User: The target is an RNA polymerase sigma-70 region 2 domain-containing protein from a Verrucomicrobiota bacterium.

Target sequence: MDNHEQFTRRWTEAQPIVAGYINAVVADFQEAEDLLQNVAVILLRKFPEYDAQRPFVAWAIGIAKREVLMARRHHARNFLCYPTIAMDNKNVIDNRGHR

Starting nanobody, numbered sequentially: EVQLVESGGGLVQPGGSLRLSCAASGFTFDDYAMAWFRQAPGKEREFVAESLFPDIMFYGASVVGRFTMSRDDSKNTVYLQMNSLRAEDTAVYYCAAVLILGPSSKFEYWGQGTLVTVSS

In silico complex, binder last:
């Protein structure tokens, strides 16, 4: 059984959990779908280095959190330049949930 | 310098309990996933438990329901409460750490281990 088959089996089990995490923190359906695909691509590319003794889903959720944070930094930068005034929303400057 | 120091191992009878501790230093504790692994003589290292986030814990199938992992961020310490111990739980138990937001699945820091012996 090659790496792609082994990856597919592990990803099939992890995907609902990873998707649940992303959907809980990303409101835009299309953005959430794009992030989930990005996570799958990253995991596939790094799968040869995967430590089989660690739960695959734990690694996958860590990658998903990283991708969500990277996407929020991009949105936050664009948001800070413009949308705070346009949205009239006091909470739009939440940086990483540290507020 | 990163250090992970396990303690609490010893000899215990089947059905007994032990609590392992792992004190961490030399890194920002909150940035790391913490885990317990074990290795019996002549066998491959086996995953026991992982604390990825404060409220997300993973357990190996052989220990789920019997072992409970916890962490105390104020003491930079993780614990493994081991109940209903069996002879097959005999192993050296290792604490390990990996960056939560890093891309690697491989734990980068390891303790020296603490021996747990379950014997009548």
């Amino acid at each position: 059984m090659d790496n792609h088959e082994q990856f597919t089996r592990r990803w099939t089990e992890a995907q609902p959990i990873v998707a649940g995490y992303i959907n809980a923190v990303v409101a835009d359906f299309q953005e959430a779908e794009d992030l989930l695909q990005n996570v799958a691509v990253i995991l596939l590319r790094k799968f040869p280095e995967y430590d089989a003794q660690r739960p695959f889903v734990a690694w996958a959720i860590g990658i998903a959190k990283r991708e969500v944070l990277m996407a929020r930094r991009h949105h936050a930068r664009n948001f800070l330049c413009y949308p705070t005034i346009a949205m009239d929303n006091k909470n739009v400057i939440d940086n990483r949930g540290h507020r | 310098e990163v250090q992970l120091v396990e303690s609490g191992g010893g000899l215990v009878q089947p059905g007994g309990s032990l609590r392992l501790s792992c004190a961490a230093s030399g890194f920002t504790f909150d940035d790391y996933a913490m885990a317990w692994f074990r290795q019996a003589p002549g066998k491959e290292r086996e995953f026991v438990a992982e604390s990825l986030f404060p409220d997300i814990m993973f357990y190996g199938a052989s220990v789920v329901g019997r072992f409970t992992m916890s962490r105390d961020d104020s003491k930079n310490t993780v614990y493994l409460q081991m109940n209903s111990l069996r002879a097959e739980d005999t192993a050296v138990y290792y604490c390990a750490a990996v960056l939560i937001l890093g891309p690697s699945s491989k734990f980068e820091y390891w303790g020296q281990g603490t021996l747990v012996t379950v014997s009548s």

Expert: All structures and binding effects here are predictions from modelled interfaces, not measurements.

User: What does aspartate in place of the nanobody's Ser105, in CDR3, do?

Expert: It is predicted to weaken binding. Serine lies against the target's Tyr50 and Trp59 and hydrogen-bonds to the backbone of Glu49 and Asp51. The mutant has no reliable placement, perhaps because a carboxylate fits poorly beside those acidic residues.

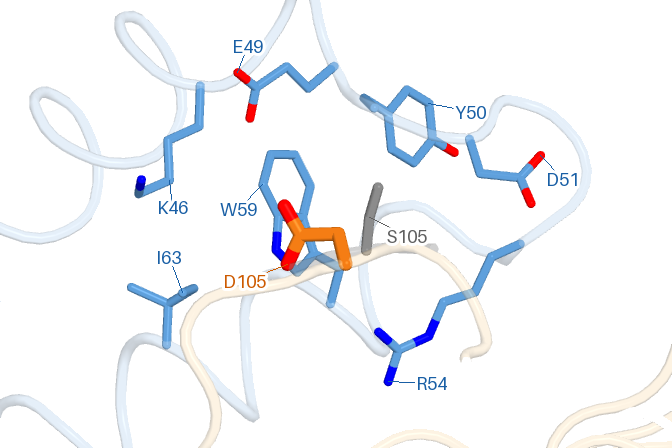
Aspartate in place of Ser105, overlaid on the earlier pose near the target's Glu49, Tyr50, Asp51 and Trp59, with the old side chain gray, the new orange and target residues blue. Dashes in these pictures mark polar contacts in a single prediction; the text counts only contacts that most of the models share.

User: And threonine in place of Leu101, in CDR3?

Expert: That scores far above the starting design and becomes the incumbent. Leucine touches the target's Lys65 and Leu69, whereas threonine meets Lys65 and Arg66. A smaller, polar side chain may settle more easily against these basic residues.

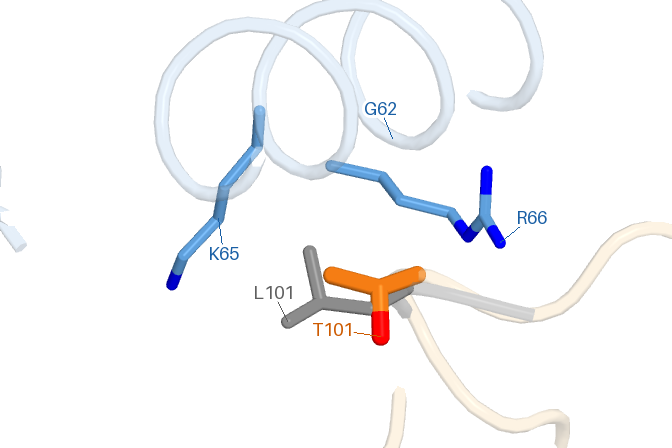
Threonine in place of Leu101 near the target's Lys65 and Arg66, with the old binder overlaid on the new pose.

User: What about isoleucine in place of Phe58, in CDR2?

Expert: The change is computed to be unfavorable. Phenylalanine covers the target's Pro55, Val57, Ala58 and Ile93. Isoleucine misses Val57, and the binder's Glu50 stops packing against the target's Arg54. The broad ring probably fills this hydrophobic patch better.

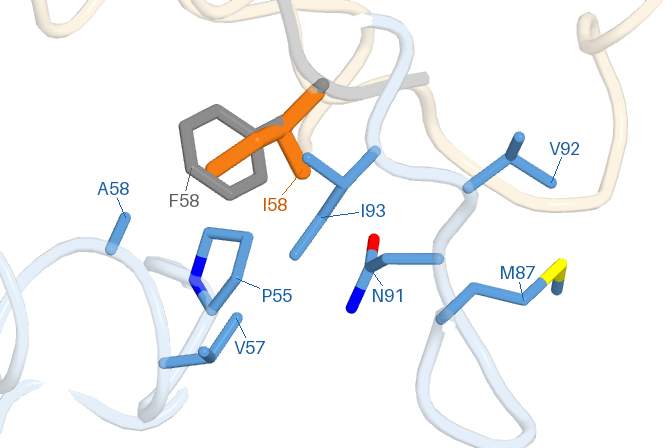
Isoleucine in place of Phe58, by the target's Pro55, Val57, Ala58 and Ile93.

User: Tryptophan in place of Phe53, in CDR2?

Expert: This mutant scores below the incumbent. Tryptophan keeps phenylalanine's contacts with the target's Ile61 and Lys65 and adds Tyr21, but the binder's Leu52 loses the target's Ala58. The larger ring may displace its neighbor.

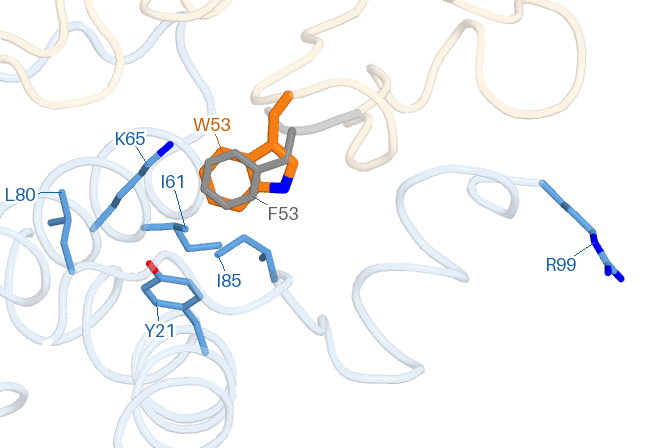
Tryptophan in place of Phe53, by the target's Tyr21, Ile61 and Lys65.

User: How does histidine in place of Met57, in CDR2, fare?

Expert: Predicted binding is about the same, so methionine stays. It only grazes the target's Ile93, Asp94 and Arg96, while histidine makes no lasting contact and the pose moves. This side chain seems to contribute little.

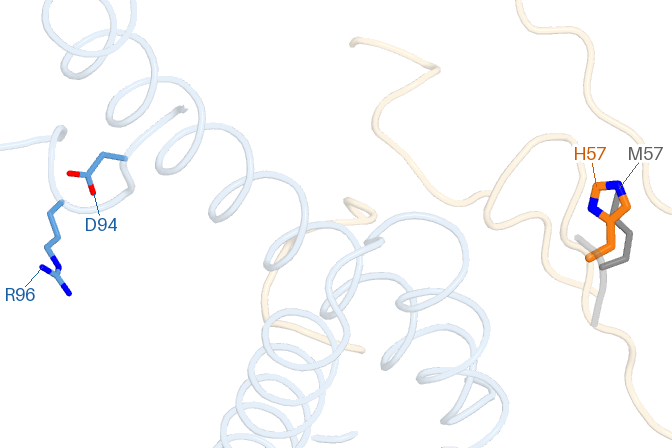
Histidine in place of Met57, near the target's Asp94 and Arg96.

User: And aspartate in place of Phe58?

Expert: It is predicted to weaken binding greatly, and no dependable pose emerges. Replacing the ring with a short, charged group probably leaves the target's hydrophobic patch around Pro55 and Ile93 without a suitable partner.

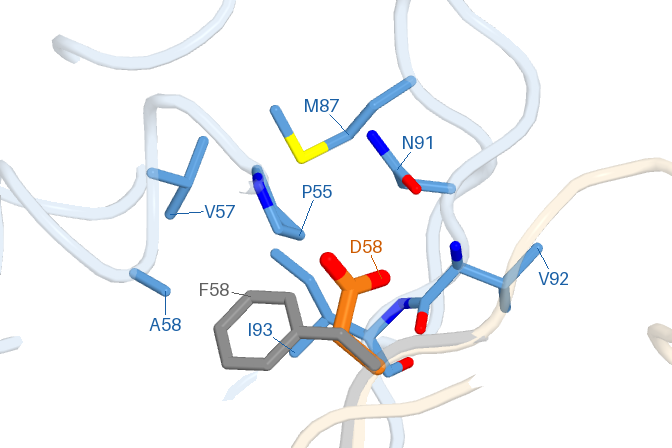
Aspartate in place of Phe58, overlaid on the earlier pose by the target's Pro55, Val57, Ala58 and Ile93.

User: What about glycine in place of Leu52, in CDR2, with tyrosine in place of Pro103, in CDR3?

Expert: The pair scores below the incumbent. Glycine gives up leucine's packing against the target's Ala58 and Ile61. Tyrosine keeps proline's contacts with the target's Lys46 and Trp59, reaches Ile42 and Ile63, and hydrogen-bonds to Arg66 and Glu67. However, the pose shifts, separating the binder's Phe58 and Thr101 from the target's Pro55 and Lys65, respectively. Either change could be responsible.

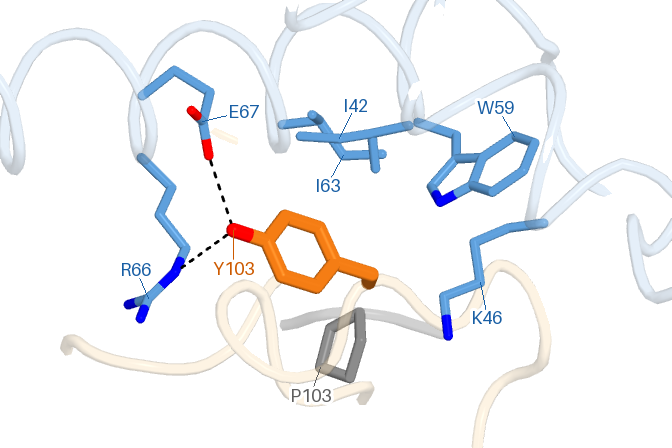
Tyrosine in place of Pro103, among the target's Ile42, Lys46, Trp59, Arg66 and Glu67.

User: Leucine in place of Pro103, alone?

Expert: That is predicted to strengthen binding, making it the incumbent. Leucine retains the packing against the target's Lys46 and the backbone hydrogen bond to Trp59, and adds Arg66. It plausibly nestles along the hydrocarbon stems of the lysine and arginine.

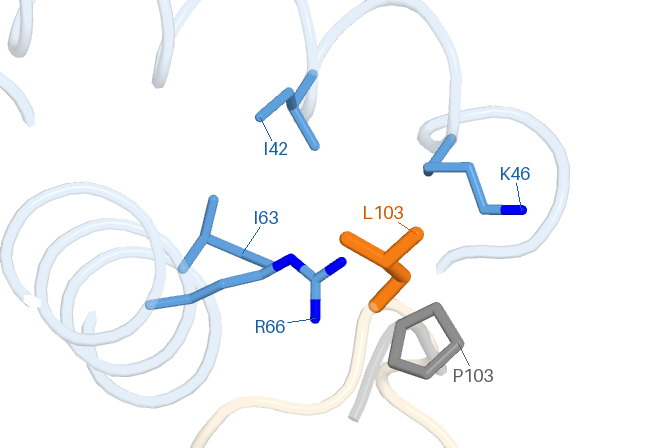
Leucine in place of Pro103, by the target's Lys46 and Arg66.

User: Tyrosine in place of Thr101, with arginine in place of Ser105?

Expert: Together they are computed to be strongly unfavorable, with no trustworthy pose. In the incumbent, threonine rests against the target's Lys65 and Arg66, its backbone hydrogen-bonded to the latter, while serine sits by Tyr50 and Trp59. Both replacements are much larger, so either may cause crowding.

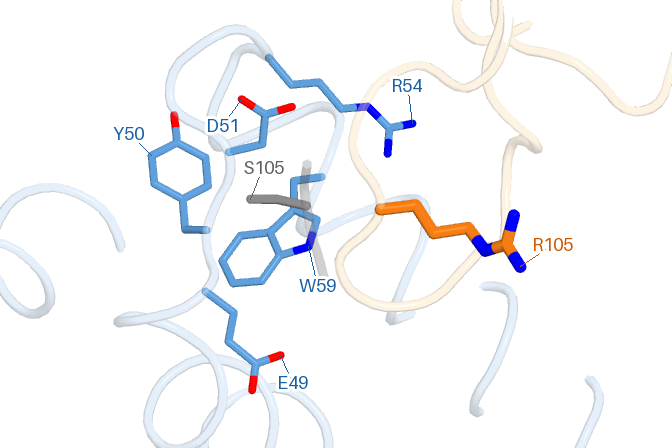
Arginine in place of Ser105, near the target's Tyr50, Asp51 and Trp59.

User: What about phenylalanine in place of both Thr101 and Leu103?

Expert: This mutant scores far below the incumbent. The old local contacts persist, with Phe101 adding the target's Leu69 and Phe103 its Ile42 and Ile63. But the pose moves, and the binder's Phe53, Phe58 and Lys106 lose the target's Ile61, Pro55 and Asp51, respectively. Extra bulk in CDR3 may lever CDR2 out of position.

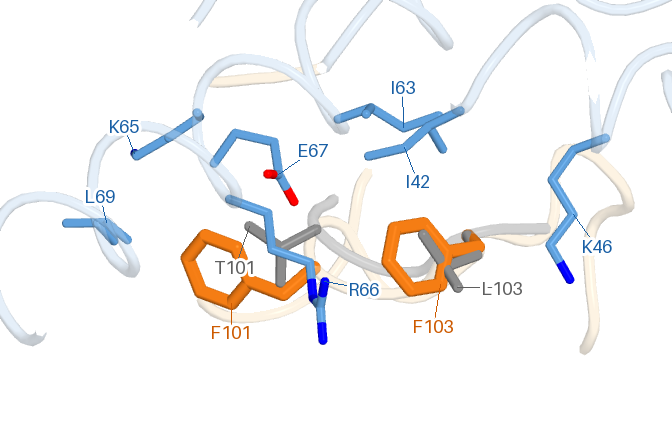
Phenylalanine in place of Thr101 and Leu103, near the target's Ile42, Ile63, Arg66 and Leu69.

User: And leucine in place of Ile56, in CDR2, with tyrosine in place of Phe107, in CDR3?

Expert: The combination is computed to be favorable and becomes the incumbent. Isoleucine only brushes the target's Ile93 and Asp94, whereas leucine packs against Tyr82 and Asn95. Tyrosine leans on the target's Arg54 as phenylalanine does, though the binder's Glu50 loses its packing there. Leucine's different branching may help, but neither change is tested alone.

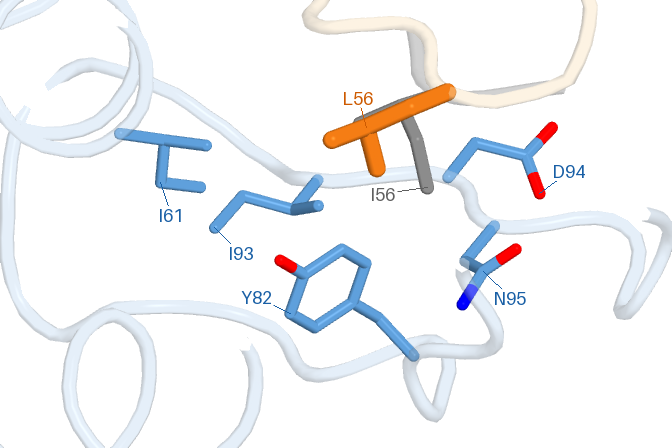
Leucine in place of Ile56, by the target's Tyr82 and Asn95.

User: Asparagine in place of Gly102, in CDR3?

Expert: It scores about level with the incumbent, so glycine stays. Both residues only skim the target's Trp59 and Ile63, suggesting room for a side chain but little to gain.

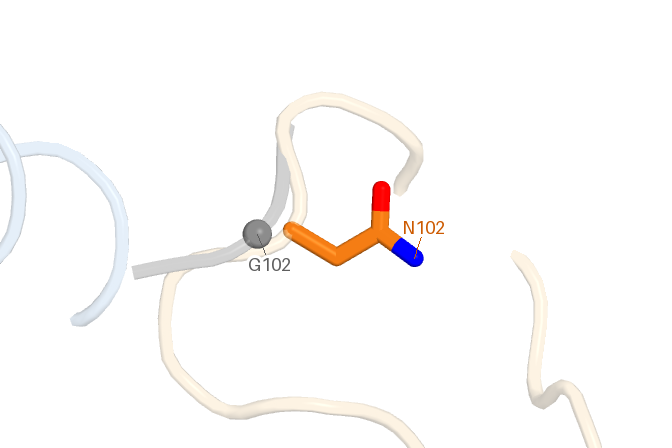
Asparagine in place of Gly102, with no target residue close enough to draw.

User: What does threonine in place of Ser105 do?

Expert: It is predicted to weaken binding. Threonine preserves the packing against the target's Tyr50 and Trp59 and the hydrogen bond to Asp51's backbone, and the binder's Glu50 regains its packing against the target's Arg54. The contacts don't explain the loss, though the extra methyl may fit awkwardly.

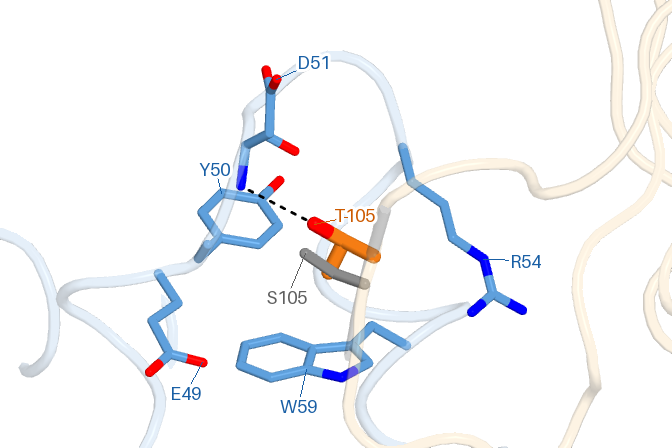
Threonine in place of Ser105, by the target's Tyr50, Asp51 and Trp59.

User: Aspartate in place of Gly102?

Expert: That scores below the incumbent. The faint contacts with the target's Trp59 and Ile63 are unchanged and offer no explanation. Since similarly sized asparagine is tolerated, the charge is a possible cause.

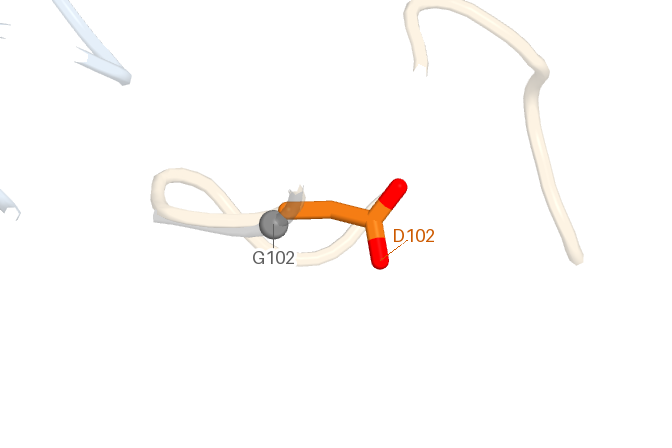
Aspartate in place of Gly102, with no target residue near enough to show.

User: Phenylalanine in place of Leu52, with leucine in place of Phe58?

Expert: The swap is predicted to weaken binding sharply. Phe52 adds the target's Gly62 to Ala58 and Ile61, but Leu58 trades the target's Pro55, Val57 and Ile93 for Ile85 and Met87. In the shifted pose, the binder's Phe53 loses its packing against the target's Tyr21, Ile61 and Lys65. These hydrophobic sites appear to need particular shapes.

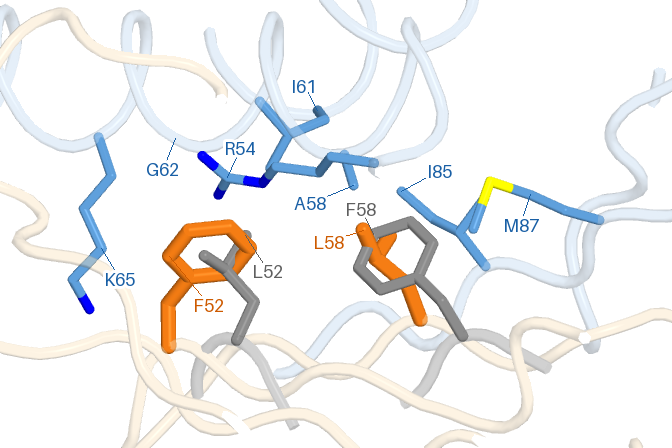
Leucine in place of Phe58 and phenylalanine in place of Leu52, near the target's Ala58, Ile61, Ile85 and Met87.

User: And tyrosine in place of Leu103, with glutamate in place of Tyr107?

Expert: This pair scores far below the incumbent. Tyr103 leaves the target's Arg66 for the region around Glu49 and Tyr50, and the rearranged binder's Ser105 loses Tyr50. Glu107 makes no stable contact with the target's Arg54 despite their opposite charges. The arginine may prefer a ring, though the two effects cannot be separated.

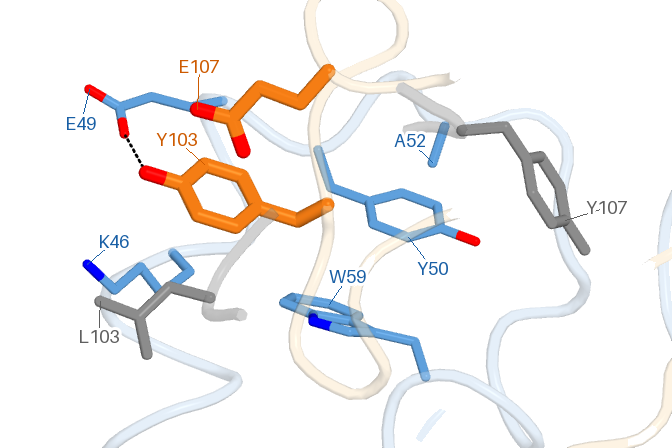
Tyrosine in place of Leu103 and glutamate in place of Tyr107, with the old binder overlaid on the new pose near the target's Lys46, Glu49, Tyr50 and Trp59.

User: Arginine in place of Asp31, in CDR1, with glutamate in place of Ser105?

Expert: They are computed to be highly unfavorable. Neither residue at 31 engages the target steadily. Glutamate keeps serine's contacts, but the pose shifts and the binder's Phe58 loses the target's Pro55. The longer, charged side chain at 105 is the likelier cause, though it is not isolated.

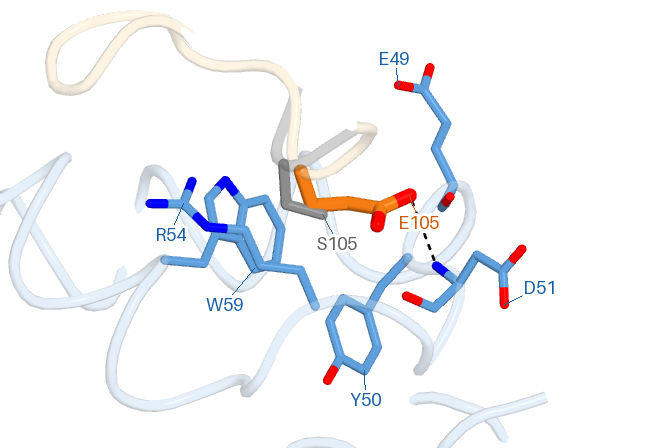
Glutamate in place of Ser105, by the target's Glu49, Tyr50, Asp51 and Trp59.

User: Which design comes out best?

Expert: The one carrying Leu56, Thr101, Leu103 and Tyr107 scores far above the start, with a confidently modelled interface.

Final sequence: EVQLVESGGGLVQPGGSLRLSCAASGFTFDDYAMAWFRQAPGKEREFVAESLFPDLMFYGASVVGRFTMSRDDSKNTVYLQMNSLRAEDTAVYYCAAVLITGLSSKYEYWGQGTLVTVSS

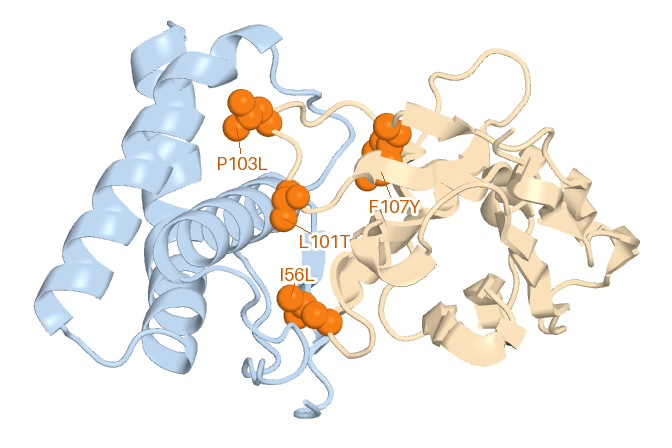
The final complex, with the target pale blue, the binder pale orange and the changed side chains as orange spheres.

User: What does this target want from a binder?

Expert: The predictions favor a hydrophobic CDR2, with Phe58 over the target's Pro55, Val57, Ala58 and Ile93, Leu52 and Phe53 around its Ile61, and possibly Leu56 against its Tyr82. The binder's Met57, Tyr59 and Ala61 add backbone hydrogen bonds to the target's Asp94, Val92 and Lys90.

In CDR3, they favor compact threonine at 101 by the target's Lys65 and Arg66, leucine at 103 against its Lys46 and Arg66, and small serine at 105 by its Tyr50 and Trp59. The target's Arg54 takes an aromatic ring at 107 and a salt bridge from the binder's Glu50.

They disfavor losing the ring at 58, enlarging 53 or 105, and aspartate at 102. Mutants with rings at 101 or 103 also score lower, although always alongside another change, and their added local contacts tend to come with losses elsewhere.